# Antibody Fv variants against a (2Fe-2S) ferredoxin domain-containing protein

The target was a (2Fe-2S) ferredoxin domain-containing protein from Actinomycetes, possibly a single domain of it.

Target (residues cited without a prefix): MSGPEVVVLLCRGCYCGTRDKHPQVDHDQQEQVLEAAADAHPGLELRVVDCLDECDRSNVAVLRRPSAPPRERDTWLGGFLTERATAALVMWAEAGGDGPLPDALAGLRFRHLPPRRRARG

Starting Fv (heavy chain H: and light chain L:, each numbered sequentially): VH: EVQLQQSGTVLARPGTSVKMSCKASGYTSPYYFTHWVKQRPGQGLEWIGSIFHSQSDINYKQKFKGKAKLTAVTSASTAYMEVNSLTNEDSAVYYCTRGRYFGTAEYWGQGTLVTVSA VL: DIQMTQTTSSLSASLGDRVTIGCRASQDISKFLNWYQQKPDGAVRLLIYYASKLHSGVPSRFSGSGSGTHFSLTISNLEQEDIGTYFCHQVFSLPFTFGSGTKLEIK

Structure prediction before any mutation:
């Protein structure tokens, strides 16, 4: 049994999803929309995570395709704040998530540079 | 079964306004957009704009900004469109549509015919 | 604005035929393309979304294909109830736009 086709990692740690930074956004509704979509679609999984270390770009989401090659697996979105962006993501994910992002999401994409790790060997 | 019931035929004079409604029944999603689409006689379909049910996200095609005004009342499952300063160019059937996806019209109303004549 | 072109404005076919209706986008829209059917009485319904996904309650004789700029809707085993006008619709970029429609009649 293979896992989901698309996993949405939704940041709700640090400053993501807080009224302090985006008081005009209904963060709970955004999460509820994604949760409802995941409940309705077996190929889509929602994971609410604490912090993705990109708080300056809040709200942050990562679109993960687990079956993709490791370098193509994750697409990082910042400023993920509007109902149209949420609805566009749901459509893309329910369709399998294997094509280009719709215009409403493509402008939110950014390059994530993971922190360097020190090995002790 | 999902039904979108639109308000009835309008006969209007040039320079006046019309406000039409679109009420849903049987639609169970807690999140959705309503889109409005214009069709002049013998013509194709033209997207006017969209509104999220809470009114937190509203989009217009540029030519309809200031011409059409979209509103909605979530508790009544009803969306409205007002078209102002009517001319003969506004004579058309106006459809409302509803869908969870941005842009996709999963369900359509029966249309409201607006006829503008002097 | 993205222009959607349906070169064939009308088409006649016989019951049981396989019919293909084409749609071309003026730029790459990936798979963000829907198909709608408008019946002669004006009623409209969604058939296909995301280029190839069948909407709930739509008969499986309808299918969609394509990506990028070229798309098609295929109706296999044509039935009398399939009379109407078929529109493609891009949902890649605002403003959303429709093709001009292809009217299907049964001989």
């Amino acid at each position: 049994m293979s896992g989901p086709e698309v996993v949405v990692l939704l940041c709700r740690g640090c400053y993501c999803g807080t009224r302090d930074k985006h008081p005009q956004v209904d963060h709970d509704q955004q999460e509820q929309v994604l949760e409802a979509a995941a409940d309705a679609h077996p190929g889509l999984e929602l994971r609410v995570v604490d912090c993705l270390d990109e708080c300056d770009r809040s709200n942050v989401a990562v679109l993960r395709r687990p079956s993709a090659p490791p370098r193509e697996r994750d697409t990082w979105l910042g400023g993920f704040l509007t109902e149209r962006a949420t609805a566009a993501l749901v459509m893309w994910a329910e369709a399998g998530g294997d094509g280009p992002l719709p215009d409403a999401l493509a402008g939110l994409r950014f390059r994530h540079l993971p922190p360097r790790r020190r090995a002790r060997g | 079964e999902v039904q979108l019931q639109q308000s009835g035929t309008v006969l209007a004079r040039p320079g006046t306004s019309v406000k039409m409604s679109c009420k849903a029944s049987g639609y169970t999603s807690p999140y959705y957009f309503t889109h409005w689409v214009k069709q002049r006689p013998g013509q194709g379909l033209e997207w006017i704009g969209s509104i999220f049910h809470s009114q937190s996200d509203i989009n217009y095609k540029q030519k309809f900004k200031g011409k059409a005004k979209l509103t909605a009342v979530t508790s009544a499952s009803t969306a409205y469109m007002e078209v102002n300063s009517l001319t003969n160019e506004d004579s058309a059937v106006y459809y409302c549509t509803r869908g969870r996806y941005f842009g996709t019209a999963e369900y359509w109303g029966q249309g409201t015919l607006v006829t503008v004549s002097a | 604005d993205i222009q959607m072109t349906q070169t064939t404005s009308s088409l006649s076919a016989s019951l049981g035929d396989r019919v293909t209706i084409g749609c071309r986008a003026s730029q790459d829209i990936s798979k963000f393309l829907n198909w709608y059917q408008q019946k002669p009485d004006g009623a409209v319904r969604l058939l296909i979304y995301y280029a190839s996904k069948l909407h709930s309650g739509v008969p499986s004789r309808f299918s969609g294909s394509g990506s990028g700029t070229h798309f098609s809707l295929t109706i296999s085993n044509l039935e009398q109830e399939d009379i109407g006008t078929y529109f493609c619709h891009q949902v890649f970029s605002l403003p959303f736009t429709f093709g001009s429609g292809t009217k299907l009649e049964i001989k």

All structures and binding outcomes below are computational predictions, and none has been measured.

## CDR-L3 at P102 and D103

With L:S93→A, the complex was predicted to form about as readily as with the starting design, which served as the template. The CDR-L3 serine had packed against D103 and formed a hydrogen bond with it. Alanine kept the packing without the bond, suggesting that the hydroxyl contributed little. The template was unchanged.

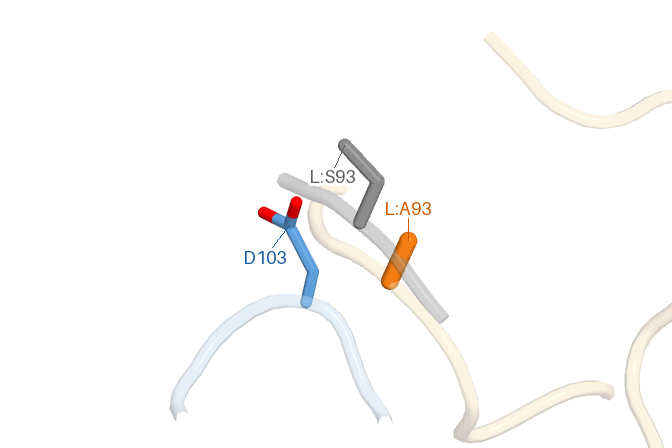
L:S93→A beside D103, with the old side chain in gray, the new one in orange and target residues in blue. The close-ups each come from a single predicted structure, whose polar contacts are dashed; the discussion ignores those that don't recur across predictions.

The L:F92→W variant was expected to bind far more weakly than the template. The phenylalanine had rested against P102 while its backbone hydrogen-bonded to the backbone of D103. With tryptophan, no reliable binding mode emerged, possibly because the wider double ring did not fit beside the proline loop. The mutation was dropped.

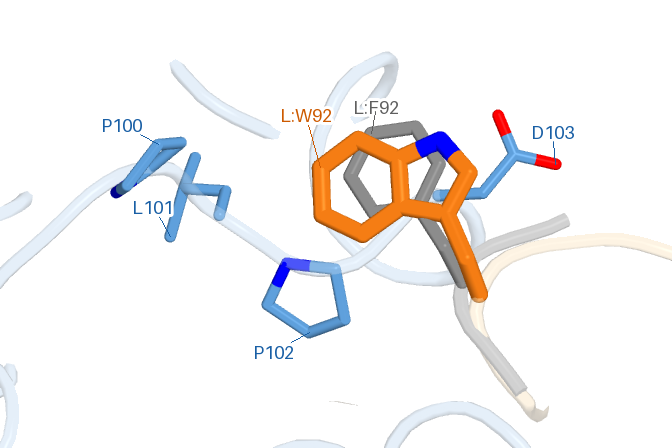
L:F92→W near P100, L101, P102 and D103.

L:F92→Y left the predicted affinity essentially unchanged. Tyrosine preserved the P102 contact and the backbone bond, and also packed against D103. The site thus appeared to accept a hydroxyl on the ring without benefiting from it, and the template kept phenylalanine.

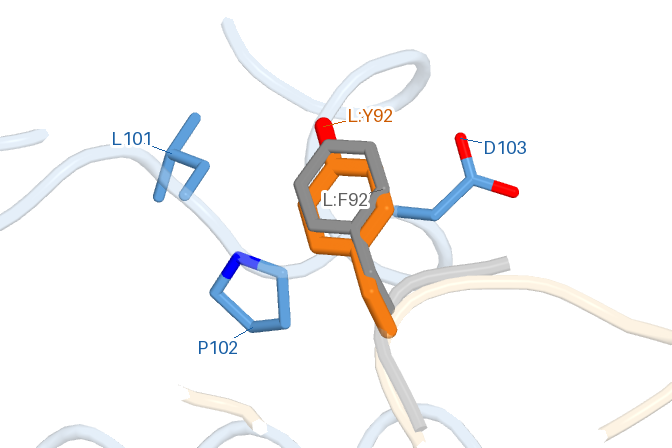
L:F92→Y near L101, P102 and D103.

## The heavy chain at V33, E83 and R84

When H:Y31→E was combined with L:F92→Y, the complex was predicted to form far less readily, and the Fv could not be placed with confidence. Since L:F92→Y had been neutral alone, the CDR-H1 mutation was the likely cause. H:Y31 had covered the hydrophobic V33, a poor partner for glutamate, and the new negative charge may also have been repelled by nearby E83. Neither mutation was kept.

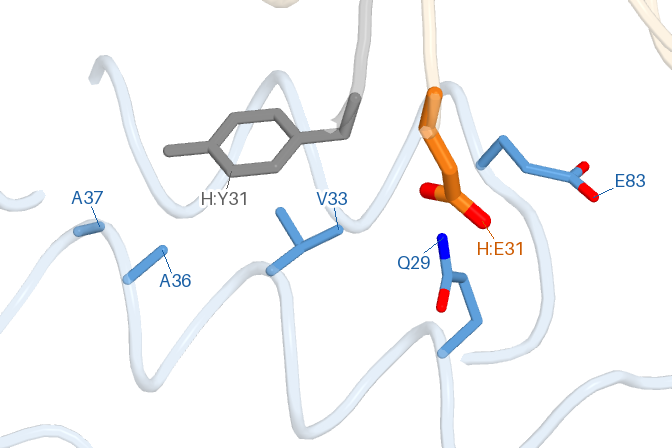
H:Y31→E with Q29, V33, A36, A37 and E83.

The H:D57→F variant showed much weaker predicted binding than the template. In CDR-H2, the aspartate had packed against E83 and R84, hydrogen-bonded to the R84 backbone and formed a salt bridge with the R84 side chain. The variant gave no dependable model of the complex. A bulky, nonpolar ring probably suited this charged spot poorly, and aspartate was retained.

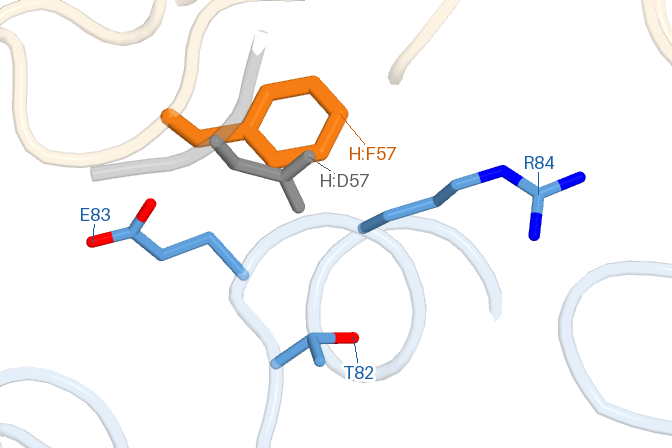
H:D57→F beside T82, E83 and R84.

## Contacts from V90 to D103

Together, L:V91→G, L:F92→R and L:S93→R sharply lowered the predicted affinity. These CDR-L3 residues had, respectively, grazed M91, packed on P102 and hydrogen-bonded to D103. Although arginine could in principle pair with D103, no convincing complex was obtained. Loss of hydrophobic packing or a more flexible loop might have been responsible, but the effects could not be separated, and the set was discarded.

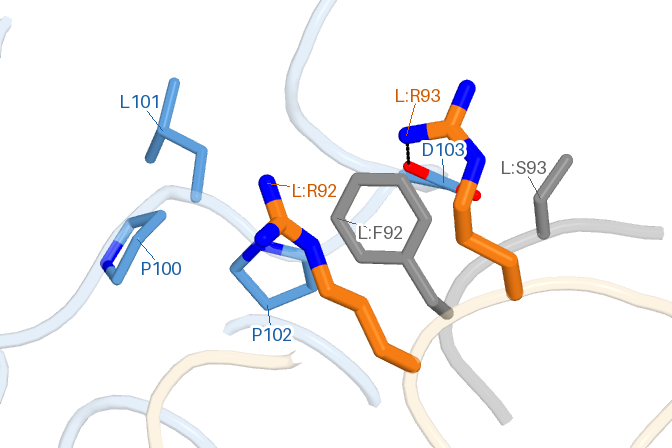
L:F92→R and L:S93→R near P100, L101, P102 and D103.

With H:Y31→N, H:Y101→F and L:F32→H, complex formation was computed to be far less favorable, and the position of the Fv was uncertain. In the template, H:Y31 covered V33, while H:Y101 in CDR-H3 lay against V90, M91 and E94 and hydrogen-bonded to E94. L:F32 in CDR-L1 packed on M91, W92 and P102. The mutations removed the hydroxyl that bonded to E94 and put smaller, more polar side chains against hydrophobic surfaces. Any of these could have contributed, and none was adopted.

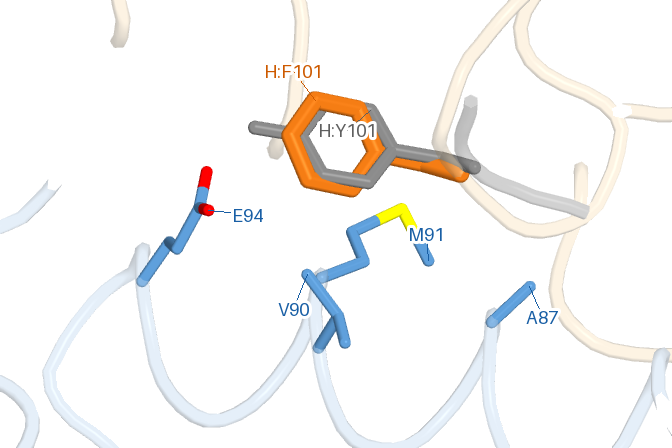
H:Y101→F with A87, V90, M91 and E94, the variant being overlaid on the earlier design's pose.

## CDR-L1 at P100

The L:S30→G variant was expected to bind more strongly than the template. Serine had packed against P100, whereas glycine made only glancing contact. Hydrogen bonds appeared elsewhere, from H:Y31 to E83 and from L:K53 in CDR-L2 to the E94 backbone. Removing the side chain may have let the Fv settle differently, since the local contact did not explain the gain. This variant became the template.

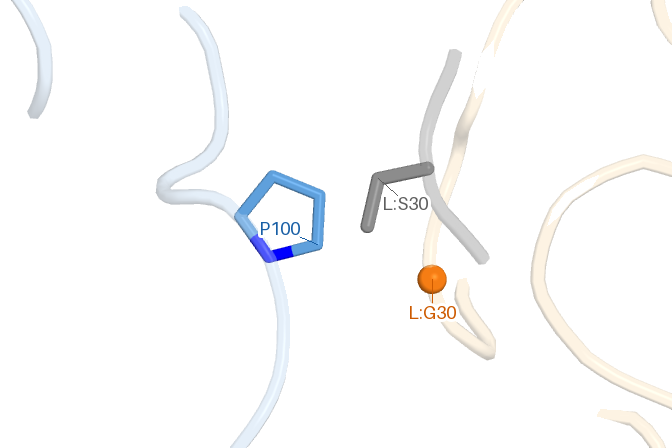
L:S30→G beside P100.

## Around R84 and the edges of the interface

The pair H:T104→V and L:L94→E raised the predicted affinity further. Neither threonine nor valine at this CDR-H3 position made a persistent target contact. In CDR-L3, leucine had only brushed D103, whereas L:E94 formed a salt bridge with R84. H:Y31 traded its hydrogen bond to E83 for packing and lost contact with A87, and H:D57 lay close to the like-charged E83. The new salt bridge was a plausible source of the gain, although neither mutation was tested alone. Both entered the template.

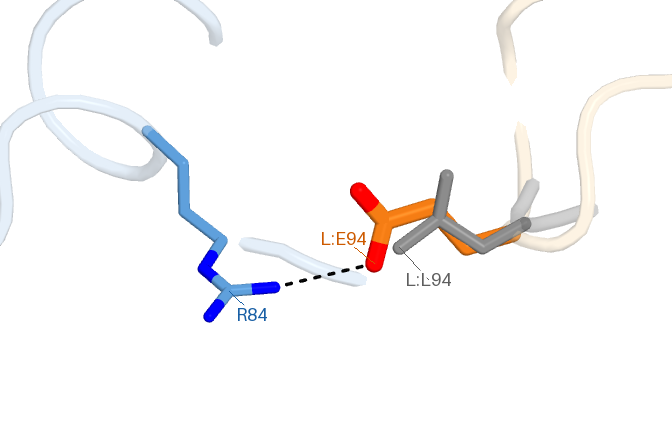
L:L94→E beside R84.

With H:D57→H, the complex was predicted to form about as readily as before. In this template, the aspartate packed against E83 and R84 and hydrogen-bonded to their backbones, at the price of sitting near the negative charge of E83. Histidine retained only the R84 packing. H:F102 in CDR-H3 gained contacts with A88, M91 and A104, while H:N59 in CDR-H2 stopped packing on R84.

Relief of repulsion and the new packing may have offset the lost bonds. An acid was therefore not essential here, at least with L:E94 available to pair with R84, and histidine is smaller and more polar than the phenylalanine tried earlier. The template nevertheless kept H:D57.

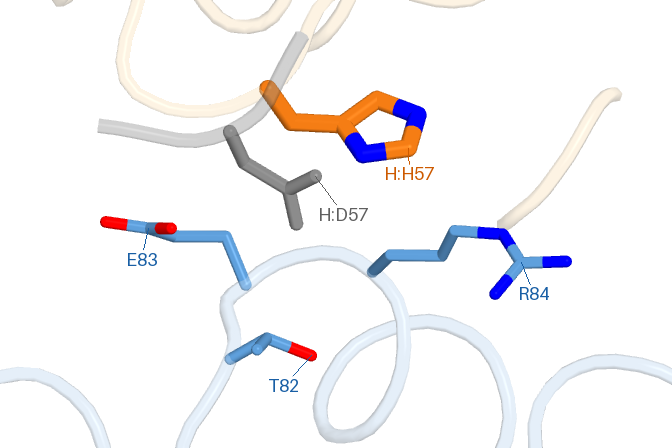
H:D57→H beside T82, E83 and R84.

The variant carrying H:F52→Y and L:F92→I showed predicted binding on par with the template. In CDR-H2, tyrosine kept the phenylalanine's contact with E83 and added packing and a hydrogen bond to Q29. H:Y31 shifted from E83 to pack and bond with Q32, and H:D57 lost its bond to the E83 backbone. Isoleucine reproduced the contacts that L:F92 made in this template, packing on P100, L101 and P102 and keeping the backbone bond to D103. An aromatic ring thus seemed dispensable there, although opposing effects of the mutations could not be excluded. The pair was not carried forward.

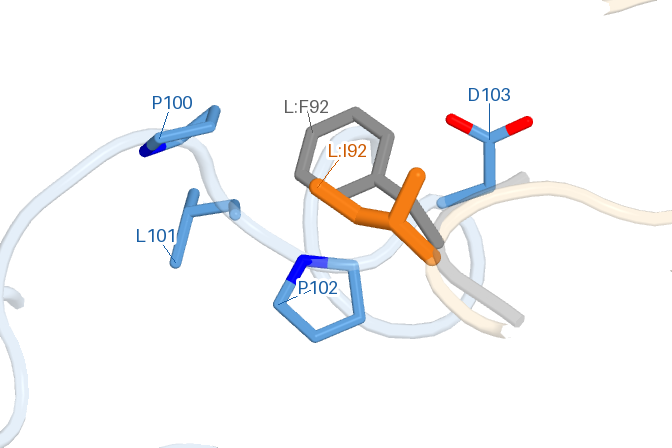
L:F92→I near P100, L101, P102 and D103.

Combining H:F52→Y, H:N59→R and H:F102→W increased the predicted affinity. H:Y52 again reached Q29, and H:Y31 again left E83 to bond with Q32. H:W102 packed on R84 as phenylalanine had, while H:Y101 and H:V104 gained packing on M91 and H:D57 stopped packing on E83. H:R59 still packed on R84 but replaced the asparagine's hydrogen bond with a nearby like charge, which would ordinarily be unfavorable. Closer packing around M91 may have outweighed this, but no single mutation could be credited. The variant became the template.

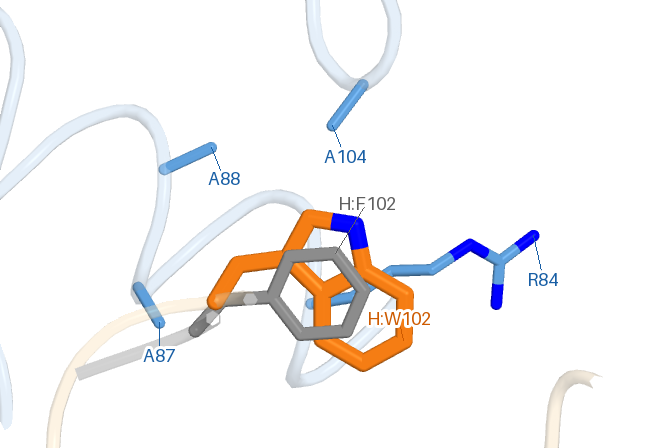
H:F102→W with R84, A87, A88 and A104.

## CDR-H2 at T82 and the light chain along the proline loop

With H:D57→Y and L:G30→W, the complex was predicted to form far less readily. Tyrosine packed on T82 and R84 but lost the aspartate's backbone bonds and salt bridge. Meanwhile L:E94 regained a salt bridge with R84, which had lapsed in the template. Where glycine had hardly met P100, tryptophan spread over W92, A95 and the stretch from G97 to P100.

Despite this added surface, L:D28 lost its packing on P100, L:S93 its packing on D103, and L:Y50 in CDR-L2 its hydrogen bond to the M91 backbone. The tryptophan may have pushed the light chain out of place, and the tyrosine may have fitted as poorly as phenylalanine at that position. Their shares were unresolved, and both were rejected.

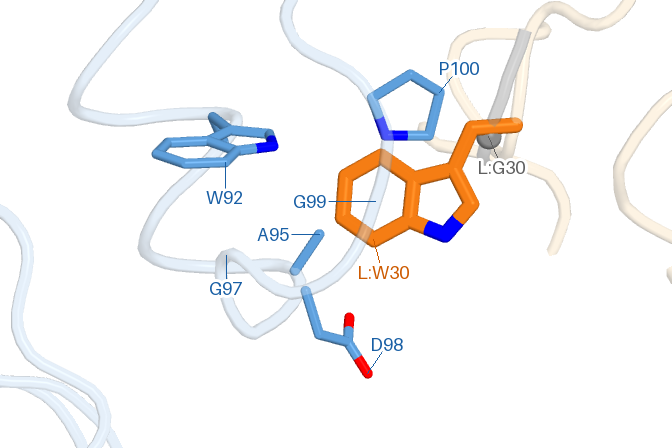
L:G30→W with W92, A95, G97, D98, G99 and P100.

The L:F92→Q variant was expected to bind more weakly than the template. Glutamine kept the packing on P100 and P102 and the backbone bond to D103, but exchanged packing on L101 for a hydrogen bond to its backbone. L:Y50 also lost its bond to the M91 backbone. Taken with the earlier variants, this suggested that the loop preferred a largely hydrophobic side chain smaller than tryptophan. L:F92 was retained.

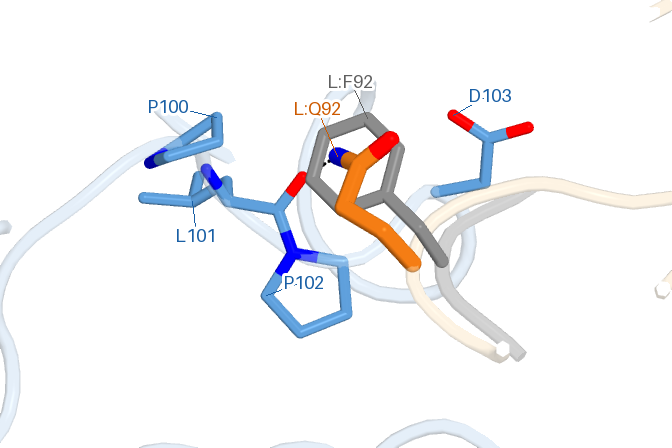
L:F92→Q near P100, L101, P102 and D103.

## The best design and the target's preferences

The best design carried H:F52→Y, H:N59→R, H:F102→W, H:T104→V, L:S30→G and L:L94→E. It was predicted to bind far more strongly than the starting Fv, with a confidently modelled interface.

Its sequence was: VH: EVQLQQSGTVLARPGTSVKMSCKASGYTSPYYFTHWVKQRPGQGLEWIGSIYHSQSDIRYKQKFKGKAKLTAVTSASTAYMEVNSLTNEDSAVYYCTRGRYWGVAEYWGQGTLVTVSA VL: DIQMTQTTSSLSASLGDRVTIGCRASQDIGKFLNWYQQKPDGAVRLLIYYASKLHSGVPSRFSGSGSGTHFSLTISNLEQEDIGTYFCHQVFSEPFTFGSGTKLEIK

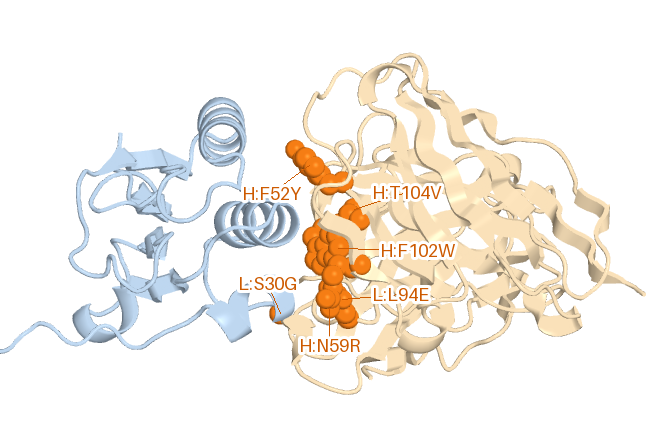
The whole final complex, with the target in pale blue, the binder in pale orange and side chains that differ from the start as orange spheres.

The predictions favored hydrophobic cover for V90, M91, W92 and the P100–P102 loop, supplied mainly by H:Y101, L:F32, L:Y50 and L:F92. At L:92, phenylalanine and tyrosine were comparable, and isoleucine was tolerated in combination. Glycine was preferred at L:30, and the L:S93 hydroxyl was optional. The helix bearing Q29, Q32 and V33 appeared to suit tyrosines at H:31 and H:52, which can both pack and form hydrogen bonds.

Around E83 and R84, the models favored aromatic packing from H:F33 and H:W102, with a compact polar residue, aspartate or histidine, at H:57. L:E94 and H:R59 each arrived in a favorable combination, but the L:E94 salt bridge did not persist in the best design, and the like charge of H:R59 offered no general rule.

The predictions argued against tryptophan or glutamine at L:92, phenylalanine at H:57 and probably glutamate at H:31. From combined mutations only, they also cautioned against tyrosine at H:57, bulk at L:30, arginines in CDR-L3 and polar replacements for the rings that covered the target's hydrophobic surfaces.